The target is a KaiB domain-containing protein from Pseudomonadota.

Target sequence: MSRSRNPDKASGTAATTVVVMRLYIAGSAPNSIQAIANLEAICREHLKGIHKLEIVDILEQPQRAMADGVLVTPSLTKVSPLPAANVVGNLNDKNKVLLALGIKGKVA

Starting minibinder sequence: SIMRDFVRLSRKHLKLAEKGTPKAKKKQEKINKKFVKLQERLAKVRGEPQAVDDTNVEGATAFLKWLMKWIDENN

Folding the sequences together gives this model.
């Protein structure tokens, strides 16, 4: 009988997946500022307490943009859960962003 | 290829940045939209889903300068 550990949380709740995201910006460019604000609102409204966000400024870390294949900013990448997803732009259309990230799946 | 097109457009974007005129800035904006299309092509080649929320994006001048210098030094 395989028993690795007591569940601290219900399987579904304990397996609440943390959405790991990376937002690539370019300093204080207007689109970058807007994307940060929009993403923070999305996270607050839909991902409260279940997200990790890293903001990468490609003006400070240009090698990282190169390594990650980022050609434009703002660019949002969902790193986890799989599948990975990318959204380009200032993230103004929150429904499009949520759909692309797989957070609100398609309405069946 | 995607990277060859990106390098060519980046060099043009940088030359326009040096001019700084309103006309040059409009041309830079058109190039930014081409960068969005290149990003879409890269995502397709990598088999990764990508959505475009809008095309108000920026090719950051400092990043493009760093990238062109890196490419020149590695070619």
């Amino acid at each position: 009988m395989s028993r690795s550990r007591n569940p601290d949380k219900a399987s579904g709740t304990a397996a609440t997946t943390v959405v790991v995201m990376r937002l690539y910006i370019a300093g204080s460019a207007p689109n970058s500022i807007q994307a940060i604000a929009n993403l923070e609102a999305i996270c607050r409204e839909h991902l409260k307490g279940i997200h990790k966000l890293e903001i990468v400024d490609i003006l400070e870390q240009p090698q990282r943009a190169m390594a990650d294949g980022v050609l434009v900013t703002p660019s949002l990448t969902k790193v986890s859960p799989l599948p990975a997803a990318n959204v380009v732009g200032n993230l103004n259309d929150k429904n499009k962003v949520l759909l692309a990230l797989g957070i609100k799946g398609k309405v069946a | 290829s995607i990277m060859r097109d990106f390098v060519r457009l980046s060099r043009k974007h940088l030359k326009l940045a040096e001019k700084g005129t309103p006309k040059a800035k409009k041309k830079q904006e058109k190039i930014n939209k081409k960068f969005v299309k290149l990003q879409e092509r890269l995502a397709k080649v990598r088999g990764e889903p990508q959505a475009v929320d809008d095309t108000n994006v920026e090719g950051a001048t400092a990043f493009l300068k760093w990238l062109m210098k890196w490419i020149d030094e590695n070619n």

All structures and binding effects described here are computed predictions, not measurements.

## Mutant 1: A60Q

What does A60Q, in the binder's third helix, do to binding?

Result: The mutation is predicted to boost binding. Alanine only grazes target A26, I58 and L59, whereas glutamine hydrogen-bonds to the backbone of target L71 and rests against V72. Its longer, polar side chain probably helps by reaching this target loop, although binder E58 loses a backbone bond to target T73. A60Q enters the working design.

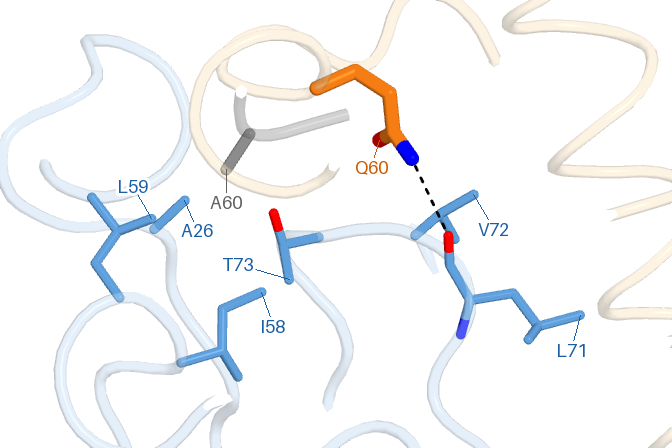
A60Q near target L71 and V72, with the old side chain gray, the new one orange and target residues blue. Dashes in these pictures mark polar contacts in a single prediction; the text goes by what most predictions agree on, which may be fewer bonds.

## Mutant 2: I2Y and F35W

What happens with larger side chains in the binder's first two helices, I2Y and F35W?

Result: The predicted effect is negative. Tyrosine loses isoleucine's faint contact with target L71, while tryptophan lies against target V72 as phenylalanine does. Nearby, binder Q39 trades its hydrogen bond to target G69 for bonds to V72 and S75. The added bulk may disturb this region, but neither mutation can be blamed alone. Both are dropped.

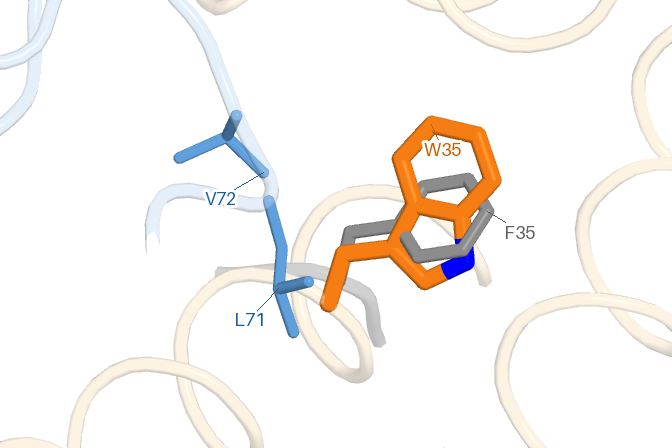
F35W with target L71 and V72.

## Mutant 3: Q50I and D53T

How does the binder fare with Q50I in its strand and D53T in the following loop?

Result: The pair is predicted to be helpful. Binder position 50 touches target N86 either way. Threonine at 53 keeps the backbone pairing with target V88, and its side chain bonds to the backbone of target V88, N90 and L91, where aspartate uses L91, N92 and D93. Binder D54 also gains a backbone bond to target N90. Removing a negative charge beside target D93 plausibly relieves repulsion, though the two mutations are not tested separately. Both join the working design.

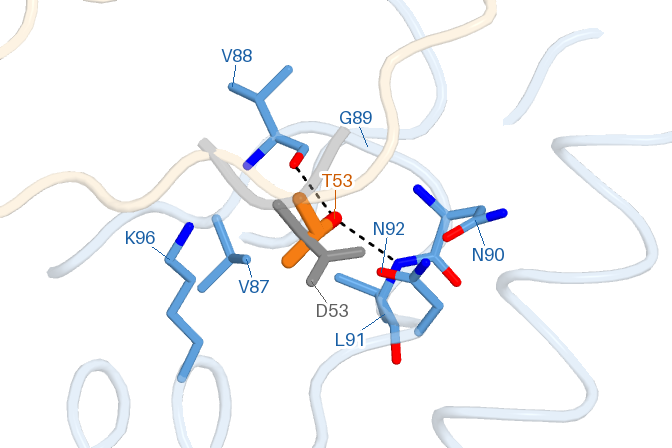
D53T beside target V87 through N92 and K96.

## Mutant 4: R46H

What follows from R46H in the binder's second helix?

Result: This mutation is predicted to diminish binding. Arginine hydrogen-bonds to the backbone of target D68, while histidine makes no lasting contact, probably because it is too short. The bond between binder E48 and target N86 also disappears. The working design keeps R46.

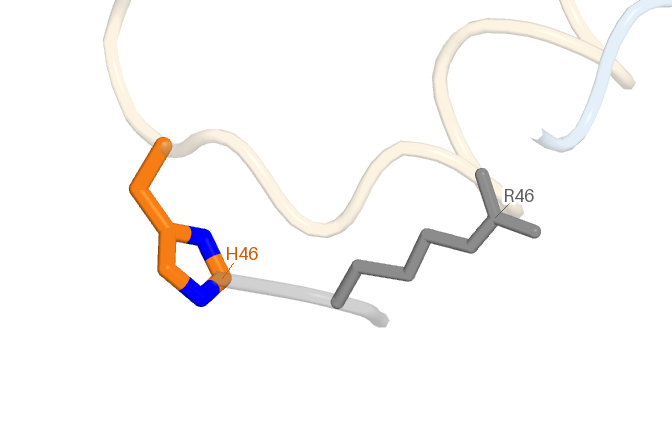
R46H, with the old binder superimposed on the new pose and no target residue near enough to draw.

## Mutant 5: Q39H and V57P

What is the effect of Q39H in the binder's second helix together with V57P at the start of its third?

Result: Predicted binding is essentially unchanged. Histidine keeps glutamine's hydrogen bond to the target L71 backbone and loses the one to G69, but adds contact with target V70, V72 and V88. Proline meets target V72, where valine has no stable partner. These gains and losses may cancel, and neither mutation is kept.

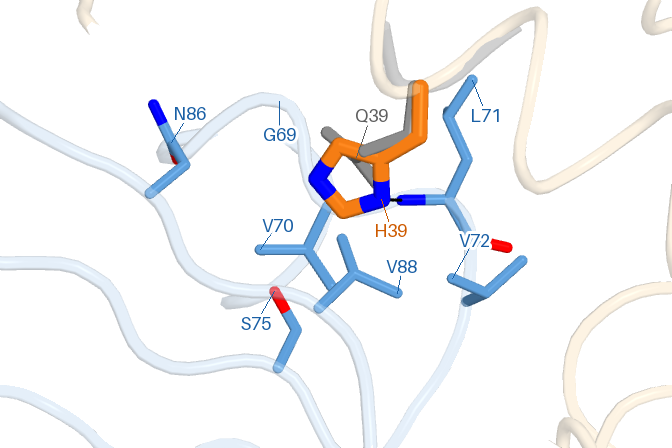
Q39H among target G69 through V72, S75, N86 and V88.

## Mutant 6: F35I and R46K

How does the binder respond to F35I and R46K, both in its second helix?

Result: The predicted effect is strongly negative. In the working design, F35 brushes target L71 and V72, and R46 bonds to the target D68 backbone. The mutant cannot be placed reliably on the target, so its contacts are unknown. Losing arginine's bond would fit the R46H result, but F35I may also contribute. The pair is discarded.

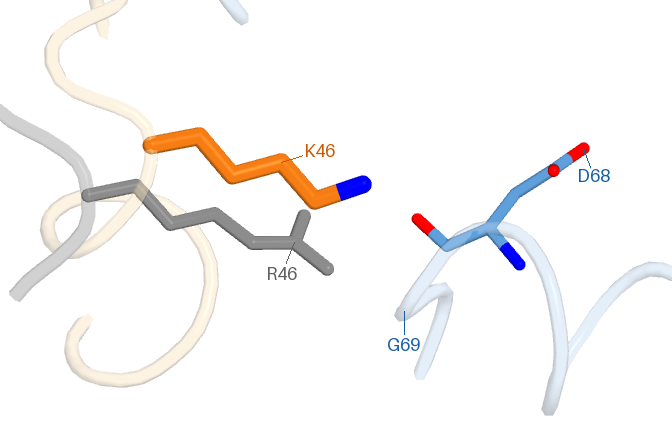
R46K near target D68 and G69, with the mutant superimposed on the earlier design's pose.

## Mutant 7: W70F

Does W70F, a smaller aromatic side chain in the binder's third helix, alter binding?

Result: The change is predicted to be harmless, with no gain. Tryptophan lies against Q63 and M66 on a target helix, and phenylalanine retains only Q63. The full tryptophan ring system seems dispensable, but the working design stays as it is.

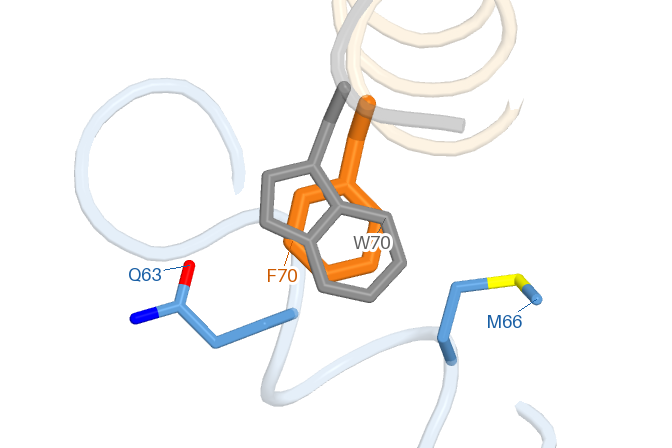
W70F with target Q63 and M66.

## Mutant 8: F35R and V36L

What do the adjacent mutations F35R and V36L do in the binder's second helix?

Result: Their predicted effect is neutral. Arginine replaces phenylalanine's glancing contacts with a hydrogen bond to the target L71 backbone, but binder Q60 loses its own bond to that residue, which may offset the gain. Leucine, like valine, only skims target V72 and V88. Neither is carried forward.

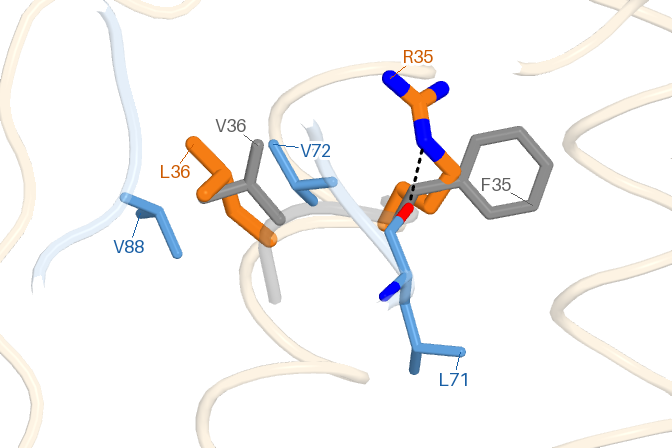
F35R and V36L near target L71, V72 and V88.

## Mutant 9: I2V and V36I

What comes of the conservative mutations I2V and V36I, in the binder's first and second helices?

Result: Binding is predicted to stay about the same. Before and after, binder position 2 has only marginal contact with target L71, as does position 36 with target V72 and V88. A methyl group more or less seems to matter little at these fringes, and the working design is unchanged.

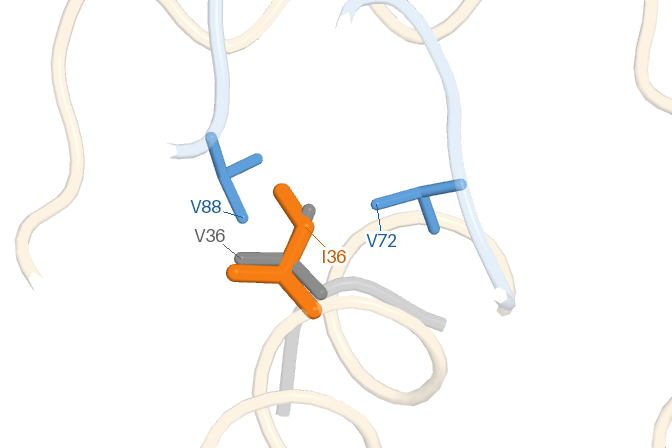
V36I with target V72 and V88.

## Mutant 10: G59D

What happens when G59D adds an acidic side chain early in the binder's third helix?

Result: It is predicted to boost binding greatly. Glycine scarcely reaches target A26. Aspartate settles against target A29, N31 and P74, hydrogen-bonding to the backbone of N31 and S32 and to the S32 side chain, while its own backbone bonds to target T73. Target N31 and S32 lie at the start of a helix, where free backbone NH groups typically welcome a carboxylate, and this probably explains the gain. G59D joins the working design.

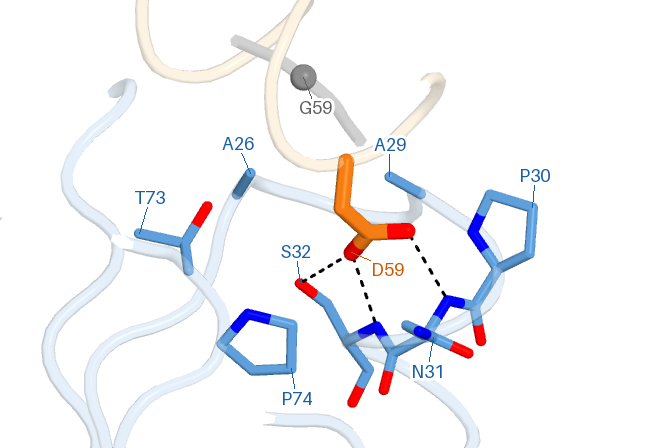
G59D amid target A26, A29 through S32, T73 and P74.

## Mutant 11: L67V

How does shortening a side chain in the binder's third helix, with L67V, play out?

Result: The mutation is predicted to make little difference. Leucine touches target P62, A65 and M66, while valine reaches only A65. Binder F6 picks up contact with target M66, perhaps compensating. The working design retains L67.

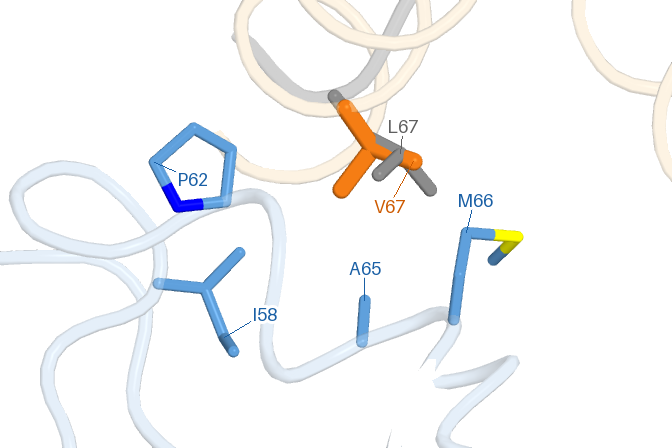
L67V with target I58, P62, A65 and M66.

## Mutant 12: F35I and Q60I

What if the binder's second and third helices each take an isoleucine, through F35I and Q60I?

Result: The pair is predicted to be very harmful. Binder I35 rests on target L71, and binder I60 still meets target V72, but it cannot form glutamine's hydrogen bonds to the backbone of target L71 and T73. Binder D59 also loses its bond to target T73. These lost bonds are a plausible cause, yet F35I is also present in mutant 6 and may share the blame. Neither is kept.

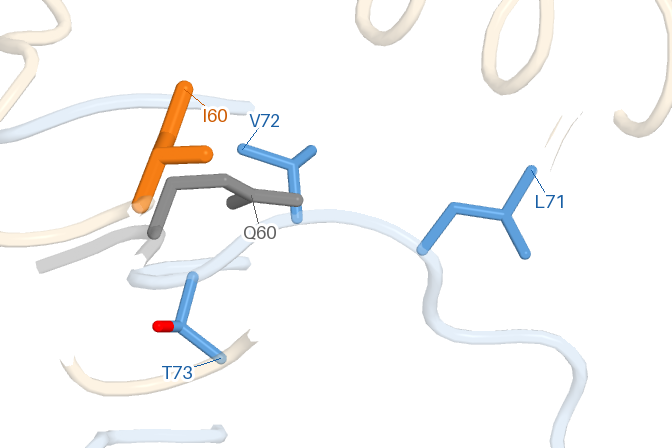
Q60I beside target L71, V72 and T73.

## Mutant 13: D59F and W70D

What results from D59F and W70D, which swap acidic and aromatic character along the binder's third helix?

Result: Together they are predicted to diminish binding sharply. Phenylalanine at 59 contacts target L71 and V72, giving up aspartate's hydrogen bonds to target N31, S32 and T73. Aspartate at 70 finds no steady partner, whereas tryptophan covers target P62, Q63 and M66. Binder T53 and D54 also lose backbone-directed bonds to target N90. Either mutation could account for much of the drop, and both are rejected.

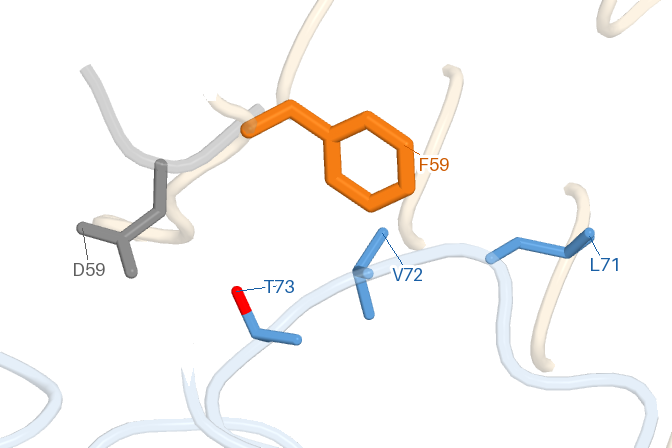
D59F near target L71, V72 and T73, with the old binder superimposed on the new pose.

## Mutant 14: N56Q

What does N56Q, which lengthens an amide side chain, do in the loop before the binder's third helix?

Result: The predicted effect is large and negative. Asparagine sits against target N31, which glutamine hardly touches. Farther away, binder F63 loses contact with target V72, and binder L67 with target A65. The longer side chain may unsettle the loop, but these modest changes do not explain the size of the effect. N56 stays.

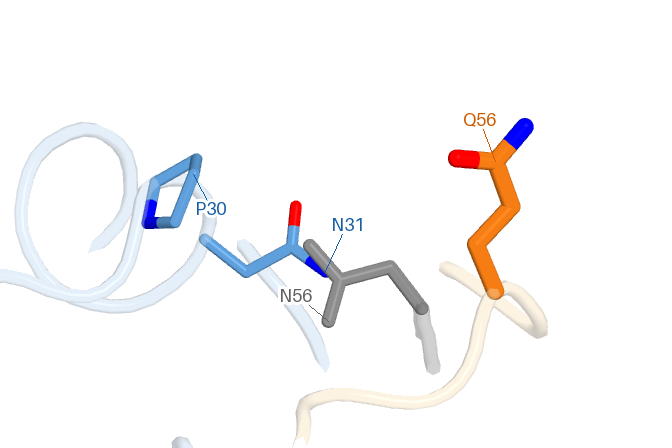
N56Q with target P30 and N31.

## Mutant 15: D54K

How does the charge reversal D54K, in the same binder loop, affect binding?

Result: It is predicted to be neither helpful nor harmful. Lysine loses aspartate's side-chain bond and packing with target N92, but its backbone still bonds to target N31 and N90, and now to N92 too. This position appears to work mainly through its backbone. The working design keeps D54.

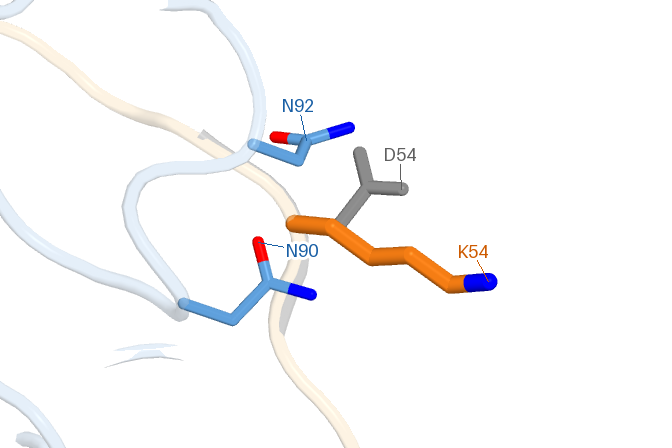
D54K with target N90 and N92.

## Mutant 16: W70Y

What does W70Y do in the binder's third helix?

Result: Predicted binding holds about level. Tyrosine covers target P62, Q63 and M66 just as tryptophan does. Together with W70F, this suggests that different aromatic rings serve similarly here. The mutation is not adopted.

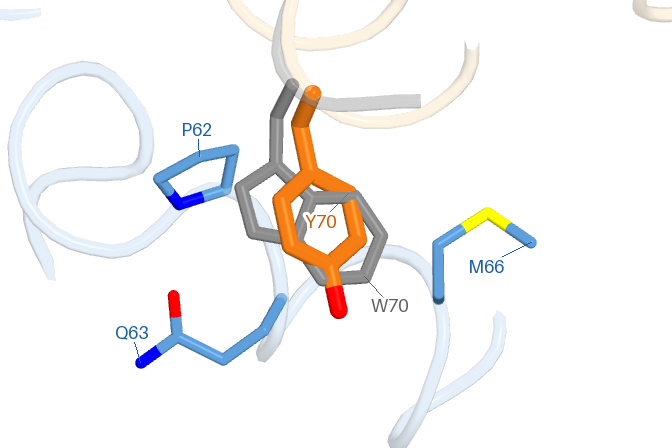
W70Y with target P62, Q63 and M66.

## The final design

The best design overall is mutant 10, which carries Q50I, D53T, G59D and A60Q. It is predicted to bind far better than the starting design, and its interface is modelled with confidence.

Final sequence: SIMRDFVRLSRKHLKLAEKGTPKAKKKQEKINKKFVKLQERLAKVRGEPIAVTDTNVEDQTAFLKWLMKWIDENN

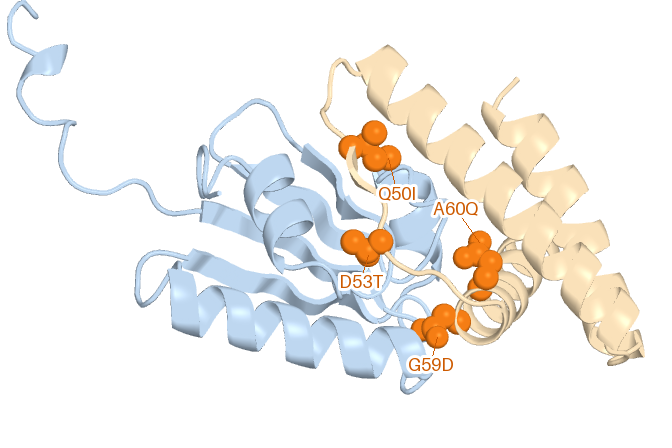
The final complex, with the target pale blue, the binder pale orange and side chains that differ from the start as orange spheres.

## What this target wants from a binder

The predictions favor polar side chains that reach the target's exposed backbone. The clearest case is aspartate at binder position 59, facing target N31 and S32. Glutamine at 60 bonds to target L71 and T73, and arginine at 46 reaches target D68. At 39, glutamine or histidine can bond to target L71.

Binder residues 49 to 54 pair their backbone with target N86, V88 and N90. Here the predictions favor isoleucine at 50 together with an uncharged threonine at 53, near target D93, while 54 accepts either charge. Hydrophobic binder residues F63, W66, L67 and W70 cover the target surface from I58 to M66. Valine is tolerated at 67, as are phenylalanine and tyrosine at 70.

The predictions argue against histidine at binder position 46 and glutamine in place of N56. They also disfavor I2Y with F35W, F35I with either R46K or Q60I, and D59F with W70D, though each mutation's share in those pairs is unresolved.